The target is a MIP18 family-like domain-containing protein.

Target sequence: MDVDSLPGLAGEIVAALKGITDPEIGGNIVDLGLIYDVTVDVGGRALVVMTTTSRGCPAAGFLQQAVQAAVEAVDGVNAAVVELTYIPHWTPDLIRSGVFPATVRH

Starting nanobody binder, numbered sequentially along the chain: QVQLVETGGGLVQAGGSLRLSCAASGNVYNINLMGWYRQAPGKQRELVAAINNKLRAAYADSVQGRFTISRDNAKNAVYLQMNSLTPEDTAVYFCNANQRSEYDRGKYYNYWGQGTQVTVSS

Backbone model:
């Protein structure tokens, strides 16, 4: 999923989520590819589908709570549900390629 | 353009309490999320607690029930009350703030303080 291209309020939610750092490998959770999808209905109810870098991450529940708090702070969002999934499993190939591989080589 | 300044760190005996404070200054518009991260030697920085501008808080499991995050929106300040401290809470604690651009709803800025040391002795 290319969540950086989402329009409207869903795109604003994605931008807000870049403020959250993954506790396992560092870096923001959007650029690491941990946010699979964001949808918002006409009532301002948001659904975020996310994962963690490994199944069984001990911080997964906490990360879901942090994501929910960040989404609820976005103007126009009235409620948020954050779904954790491992389908598909996260792999390093999901890291935003234009952000990390080219800019970290020195 | 936002500066975050932490205070309240120090040395405390196990079972004791500390209160961390962090104030934001500079180009503050409306800070959507404030939080505390910590980093112990040899470990990755981890999110400890976060609180949004509607005062909804989230806590790491390791601090749930012992730590309380609070926020004063008028002062753009965030606080962490840390009770029942153990040596495992020893770390540098960093204040964090995330703020949407006033003019571009798709742009958010992430700011960090310099950190304050918390050391819990047995």
């Amino acid at each position: 999923m290319d969540v950086d291209s989402l329009p409207g309020l869903a795109g604003e939610i994605v931008a807000a989520l870049k403020g959250i750092t993954d506790p396992e490998i560092g870096g923001n959770i959007v650029d690491l590819g941990l946010i699979y999808d964001v949808t918002v209905d006409v009532g301002g109810r948001a659904l975020v589908v996310m994962t963690t870098t490994s199944r069984g991450c001990p911080a997964a529940g906490f990360l879901q709570q942090a994501v929910q708090a960040a989404v609820e702070a976005v103007d126009g969002v009235n409620a948020a549900v954050v779904e954790l999934t491992y389908i598909p499993h996260w792999t390093p190939d999901l890291i935003r390629s234009g952000v990390f591989p080219a800019t970290v080589r020195h | 353009q936002v500066q975050l300044v932490e205070t309240g760190g120090g040395l405390v005996q196990a079972g004791g309490s500390l209160r961390l404070s962090c104030a934001a200054s500079g180009n503050v518009y409306n800070i959507n999320l404030m939080g505390w991260y910590r980093q112990a030697p040899g470990k990755q920085r981890e999110l400890v607690a976060a609180i949004n501008n509607k005062l909804r808080a989230a806590y790491a499991d390791s601090v749930q029930g012992r730590f309380t995050i609070s926020r004063d929106n008028a002062k753009n300040a965030v606080y962490l009350q840390m009770n029942s401290l153990t040596p495992e809470d020893t770390a540098v604690y960093f204040c964090n703030a995330n703020q949407r651009s006033e003019y571009d709803r798709g742009k958010y800025y992430n700011y960090w303080g310099q950190g304050t040391q918390v050391t819990v002795s047995s």

Every structure and every effect on binding described here is a computed prediction, not a measurement.

If the binder carried Tyr108Ala, would it bind the target more strongly? No, binding is predicted to weaken sharply. Tyr108, in the binder's CDR3 loop, rests against the target's helical Ala15 and Ala16. Alanine removes the ring, and no reliable complex emerges, suggesting that the starting arrangement depends on it. The starting design remains the current lead.

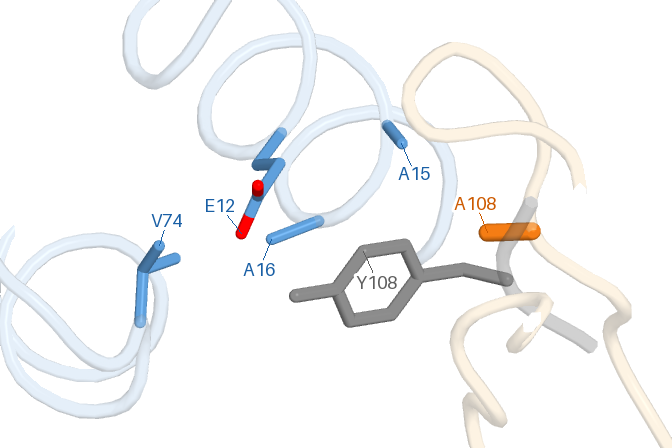
Tyr108Ala is shown near target Ala15 and Ala16, with the old side chain gray, the new one orange and target residues blue. Each close-up shows one of several predicted models, with close polar atoms joined by dashes; only those that persist from model to model count as bonds in the text.

What does Arg56Pro do to affinity? It lowers it greatly in the prediction, leaving the binder's placement uncertain. Arg56, in CDR2, lies against target Gln68 and Glu72 and forms a salt bridge with the latter. Proline has neither the charge nor the reach, and it also constrains the backbone. The edit is dropped.

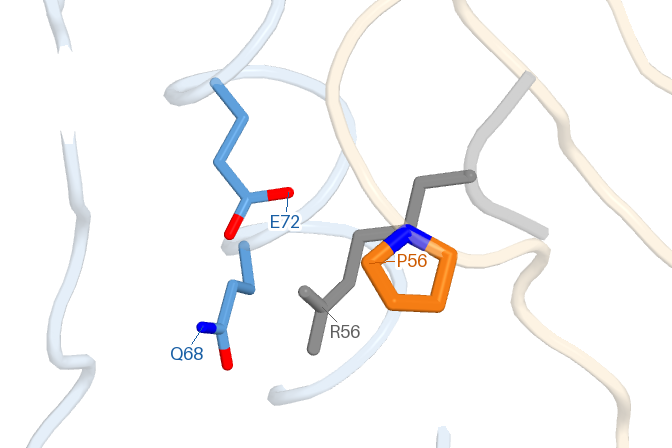
Arg56Pro is overlaid on the earlier pose beside target Gln68 and Glu72.

Does Lys54Asn/Arg56Leu/Tyr108Phe make a better binder? No, a much worse one is predicted, with no dependable pose. Binder Lys54, in CDR2, hydrogen-bonds to the backbone of target Glu72, so the first two edits strip both positive charges from around that acidic residue. Phe108 keeps the ring but loses the hydroxyl. The charges are a plausible cause, though untested on their own here. The current lead stays.

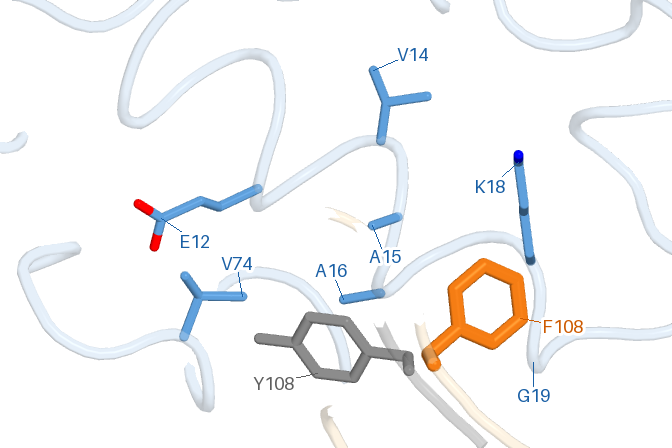
Tyr108Phe is overlaid on the earlier pose near target Ala15, Ala16 and Gly19.

Is Asn98Ala worth making? Probably not in this design, since predicted binding falls steeply and the docking becomes unreliable. Asn98, in CDR3, only grazes target Ala16 and Gly19, so its contacts do not explain a loss this large. The edit is set aside.

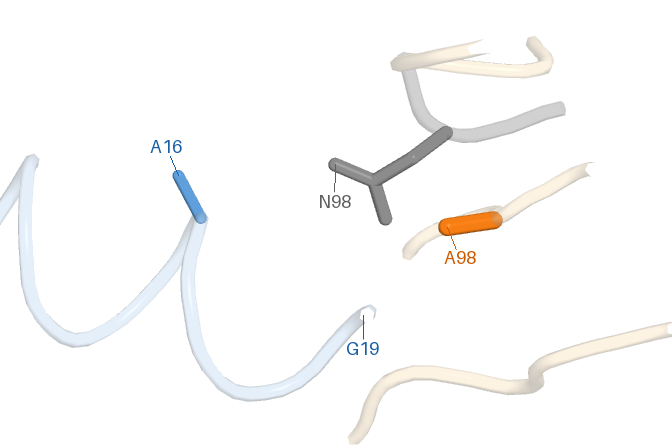
Asn98Ala is shown beside target Ala16 and Gly19.

Does the Asn52Met/Lys54Arg/Tyr108Asp variant hold the target as well as before? No, it is predicted to hold far less well, and no clear pose is found. Binder Asn52, in CDR2, hydrogen-bonds to the backbone of target Ala69 and sits against Ala69 and Ala73. Methionine cannot donate that bond, Arg54 changes the shape of a backbone-bonding side chain, and Asp108 brings charge to a nonpolar patch. Any could contribute, and none is kept.

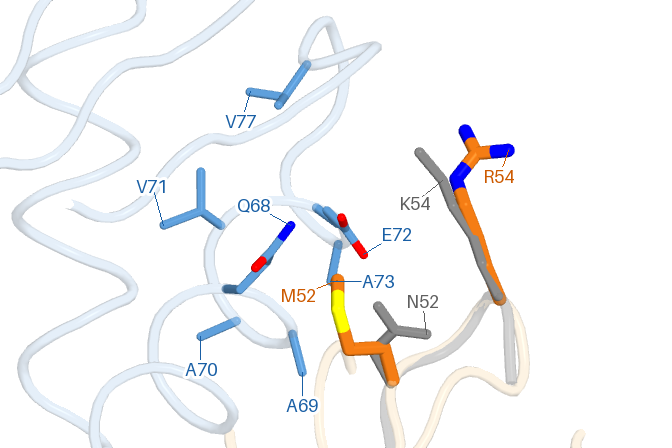
Asn52Met and Lys54Arg are overlaid on the earlier pose near target Ala69, Glu72 and Ala73.

Would Asn98Ile/Tyr108His/Asn110Asp strengthen binding? No, the model expects it to weaken badly and cannot place the binder with confidence. All three sites are in CDR3, with Asn110 just brushing target Gly19. A branched side chain, a more polar ring and a negative charge arrive together near target Ala15, Ala16 and Gly19, so their effects cannot be separated. The starting design is still the current lead.

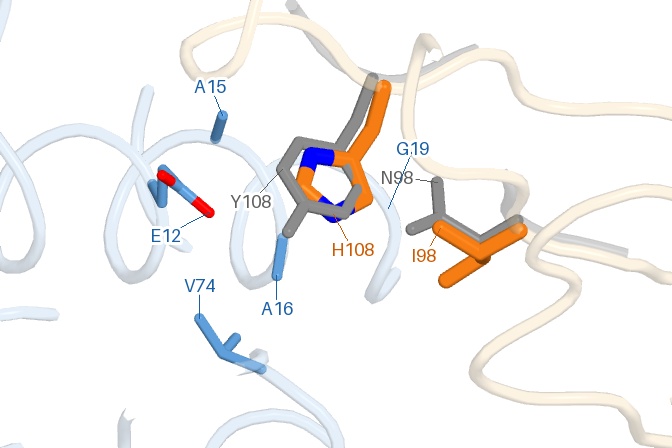
Tyr108His and Asn98Ile are shown near target Ala15, Ala16 and Gly19.

What does Asn32Leu/Tyr108Ala/Asn110Pro do to affinity? It raises the predicted affinity, and the pose shifts. In CDR1, Asn32 had hydrogen-bonded to the backbone of target Ala73, whereas Leu32 nestles against both Ala16 and Ala73. Ala108 touches target Ala16 and makes backbone-to-backbone hydrogen bonds with Ala15 and Gly19, while Pro110 skims Gly19 and Thr21.

Elsewhere, binder Gln44 and Asn98 gain bonds to the target backbone, while Tyr37 loses target Thr21 and Arg100 loses its salt bridge to target Asp75. Tyr108Ala was harmful alone, so its effect evidently depends on its companions, perhaps because a small residue suits the shifted pose. This variant becomes the current lead.

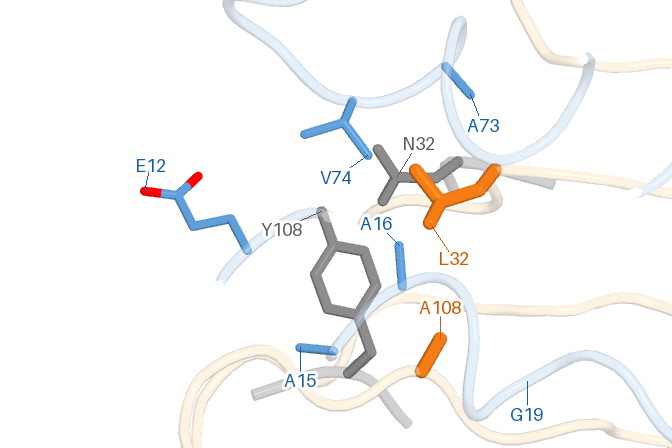
Tyr108Ala and Asn32Leu are shown with target Ala15, Ala16, Gly19 and Ala73.

Does Arg56Lys/Asn98Val/Ala108His improve the binder? No, it is predicted to be far worse, without a trustworthy complex. Lys56 keeps the charge facing target Glu72 but shortens the reach. Valine lacks the amide with which Asn98 bonds to the backbone of target Gly19, and histidine may crowd the close backbone approach at binder position 108. No single cause is isolated, and the current lead stands.

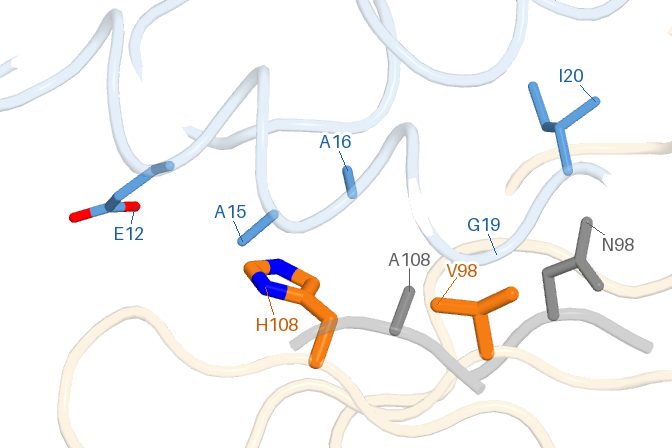
Ala108His and Asn98Val are shown near target Ala15, Ala16 and Gly19.

Is Gly106Tyr worth making? Probably yes, as a gain in binding is predicted. Gly106, in CDR3, hardly reaches target Ala15. Tyrosine lies across target Pro7, Gly8 and Gly11, where a loop leads into a helix, and hydrogen-bonds to the Gly8 backbone. Glycines leave the backbone exposed, which likely suits a flat ring with a polar tip. Binder Tyr37 also regains target Thr21, although Asn98 and Ala108 each lose a hydrogen bond. Tyr106 joins the current lead.

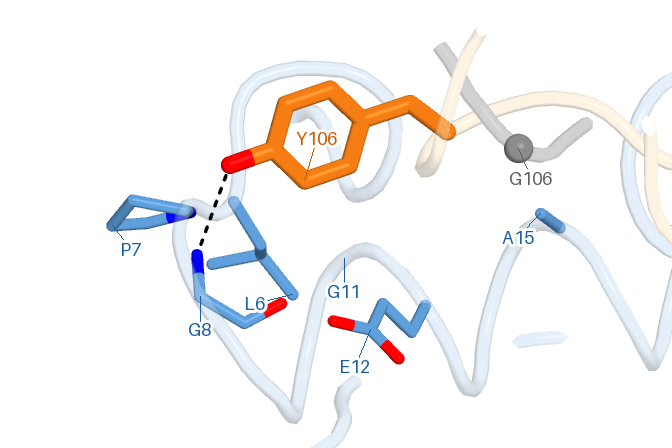
Gly106Tyr is shown by target Pro7, Gly8 and Gly11, with the old binder laid onto the new pose.

Does the Tyr106Met variant hold on as well as before? No, its predicted hold is weaker. Methionine touches target Gly8, Gly11 and Glu12, but gives up the Pro7 contact and the hydrogen bond to Gly8. Binder Arg105 and Ala108 lose some packing too. Merely filling this space seems less useful than filling it with a ring that can hydrogen-bond, and Tyr106 stays.

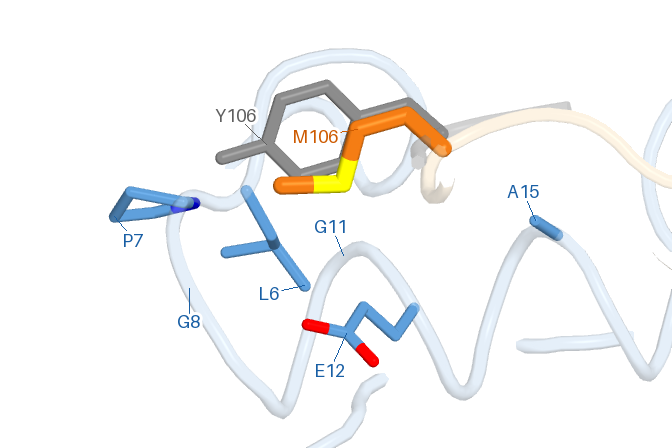
Tyr106Met is shown near target Pro7, Gly8, Gly11 and Glu12.

If the binder carried Tyr59Phe/Asn98Ala/Lys107Gln, would binding get stronger? Yes, it is predicted to. Position 59 in CDR2 lightly touches target Phe62 and Gln65 with either ring, and Gln107 in CDR3 only brushes target Ala15 and Lys18. Ala98 keeps its contact with target Gly19 but loses the bond that Asn98 now makes to the Ala16 backbone.

The clearer gains lie elsewhere: framework Leu47 meets target Pro23 and Leu63, and the backbone of binder Tyr106 bonds to target Lys18. Binder Ala60 and Ala108 each lose a contact. Asn98Ala hurt the starting design, so context again seems to matter. No one edit can take the credit, and all three enter the current lead.

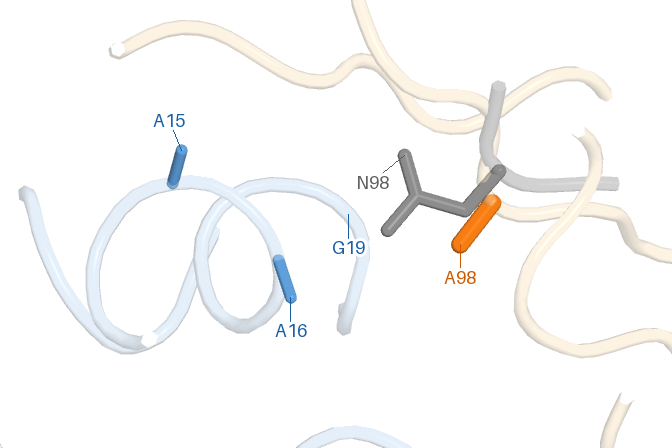
Asn98Ala is shown with target Ala15, Ala16 and Gly19.

What does Leu33Met do to affinity? It leaves the prediction about the same. Leu33, in CDR1, leans on target Ile20, while methionine reaches Ala69 and Ala70 instead. One nonpolar contact apparently substitutes for another, and the current lead keeps leucine.

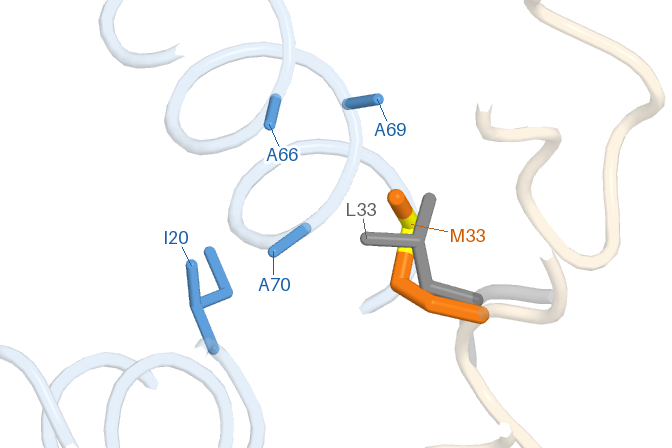
Leu33Met is shown among target Ile20, Ala69 and Ala70.

Does Asn53Gly/Phe59Val/Arg105Lys make a better binder? No, a far poorer one is expected, with no convincing pose. Asn53, in CDR2, touches target Ala73 and bonds to its backbone, and glycine removes that side chain. Arg105, in CDR3, lies along target Gly8 and Glu12 and forms a salt bridge with Glu12, which lysine may reproduce poorly. Val59 also replaces a ring at a marginal contact. The blame cannot be divided, and all are dropped.

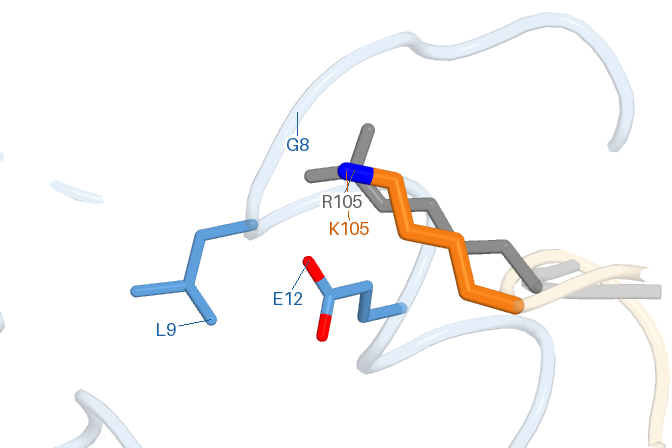
Arg105Lys is shown near target Gly8, Leu9 and Glu12.

Is Asn52Asp/Phe59Tyr/Tyr106Phe worth making? Probably not, because predicted binding drops heavily and the pose becomes doubtful. Asp52 lacks the amide donor for the backbone of target Ala69 and puts negative charge near target Glu72. Phe106 lacks the hydroxyl for the backbone of target Gly8, while Tyr59 restores an earlier residue. The two missing donors are reasonable suspects, though neither is tested alone. The current lead is unchanged.

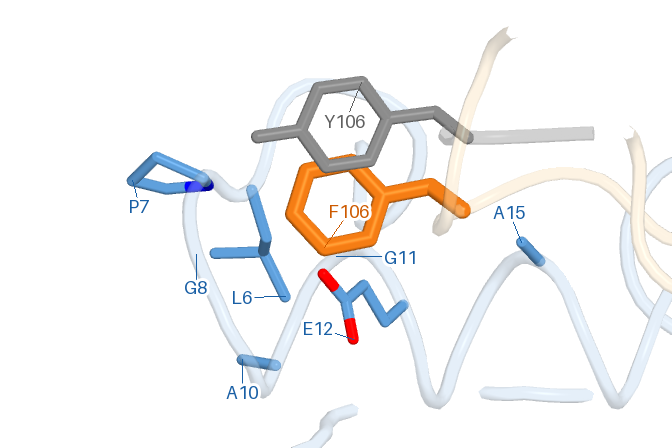
Tyr106Phe is overlaid on the earlier pose near target Pro7, Gly8 and Gly11.

Does the Glu102Arg variant hold the target as well as before? Yes, about as well in the prediction. This CDR3 position makes no lasting target contact with either side chain, which probably explains why even reversing its charge matters so little. Glu102 is retained.

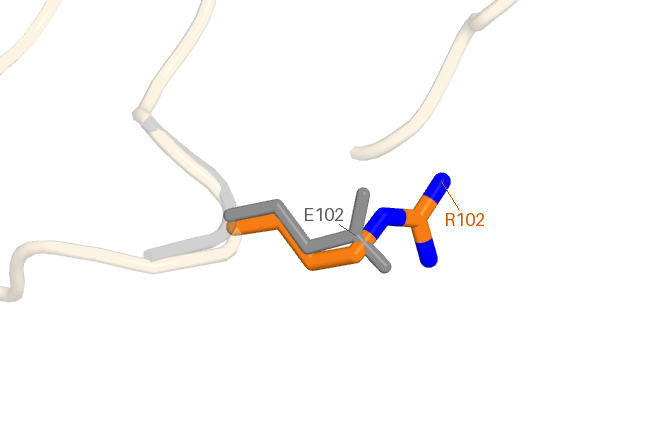
Glu102Arg is shown with no target residue close enough to draw.

Would Leu32Tyr strengthen binding? Yes, stronger binding is predicted. Tyrosine keeps leucine's contacts with target Ala16 and Ala73 and adds a hydrogen bond to the Ala16 backbone. It appears to suit a site where small side chains leave both nonpolar surface and backbone accessible. Binder Arg100 also gains packing and a hydrogen bond at target Glu12, while Asn53 lets go of target Ala73. This variant becomes the current lead.

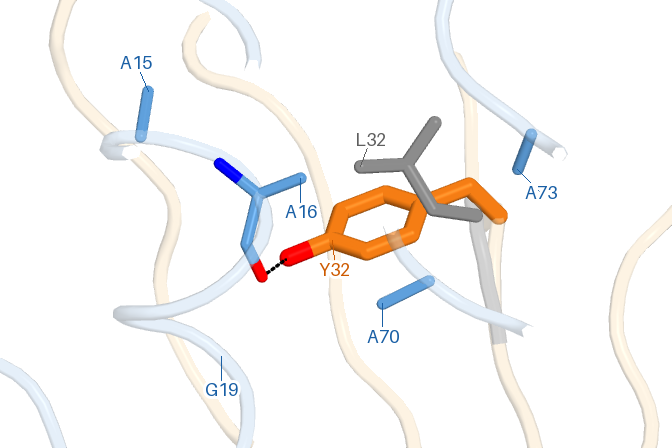
Leu32Tyr is shown with target Ala16, Gly19 and Ala73.

What does Pro110Thr do to affinity? It leaves the computed affinity essentially unchanged. Binder Pro110 sits on target Gly19, whereas threonine only skims Lys18, Gly19 and Thr21. Binder Arg56 also moves its packing from target Glu72 to Ala69. Proline's contact seems dispensable, but with no gain the current lead keeps it.

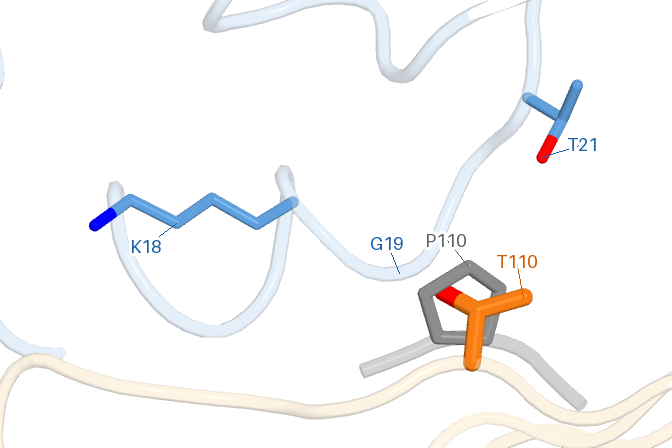
Pro110Thr is shown near target Lys18, Gly19 and Thr21.

Does Lys54Ser/Arg56Ile/Ala98Pro improve the binder? No, it is predicted to be much worse, and its placement cannot be trusted. Short serine and nonpolar isoleucine replace the two basic residues that grip target Glu72 by backbone and side chain. Proline may also distort CDR3 where Ala98 meets target Gly19. These possibilities remain entangled, and the edits are discarded.

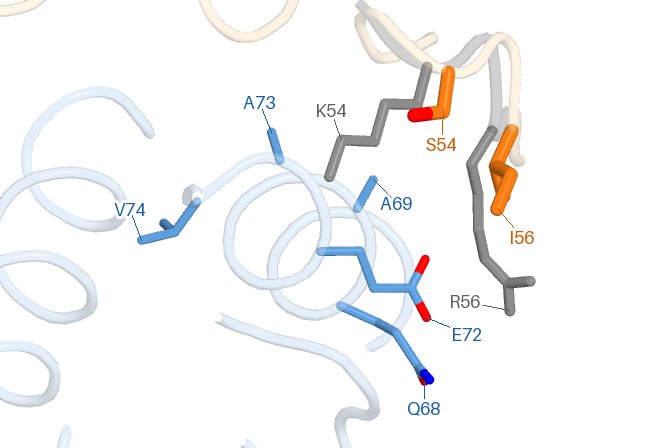
Arg56Ile and Lys54Ser are overlaid on the earlier pose near target Gln68, Glu72 and Ala73.

The best design overall carries Asn32Tyr/Tyr59Phe/Asn98Ala/Gly106Tyr/Lys107Gln/Tyr108Ala/Asn110Pro. It is predicted to bind far better than the starting design, with a confidently modelled interface.

Final sequence: QVQLVETGGGLVQAGGSLRLSCAASGNVYNIYLMGWYRQAPGKQRELVAAINNKLRAAFADSVQGRFTISRDNAKNAVYLQMNSLTPEDTAVYFCNAAQRSEYDRYQAYPYWGQGTQVTVSS

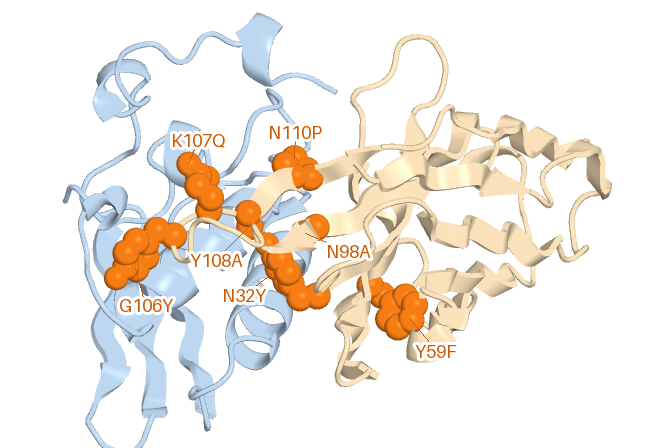
The final complex is shown with the target pale blue, the binder pale orange and the side chains that differ from the start as orange spheres.

What does this target want from a binder? The predictions favor rings that cover its small residues and hydrogen-bond to its backbone. The best-supported examples are binder Tyr32 on target Ala16 and Ala73, and binder Tyr106 on target Pro7, Gly8 and Gly11. They also favor keeping binder Arg105 and Arg100 at target Glu12, Lys54 and Arg56 at target Glu72, and the Asn52 amide at target Ala69. In the framework, binder Tyr37 and Trp112 meet target Thr21, Gln44 meets Glu24, and Leu47 covers Pro23 and Phe62, though none of these is varied.

Alanine suits binder positions 98 and 108 in the later designs, although each edit alone harms the starting one. Positions 33, 102 and 110 tolerate the single swaps tried. The predictions argue against replacing Tyr106 with methionine, and against disturbing Asn52, Lys54 or Arg56. Every variant that alters one of those three fares far worse, with the caution that most carry other edits too.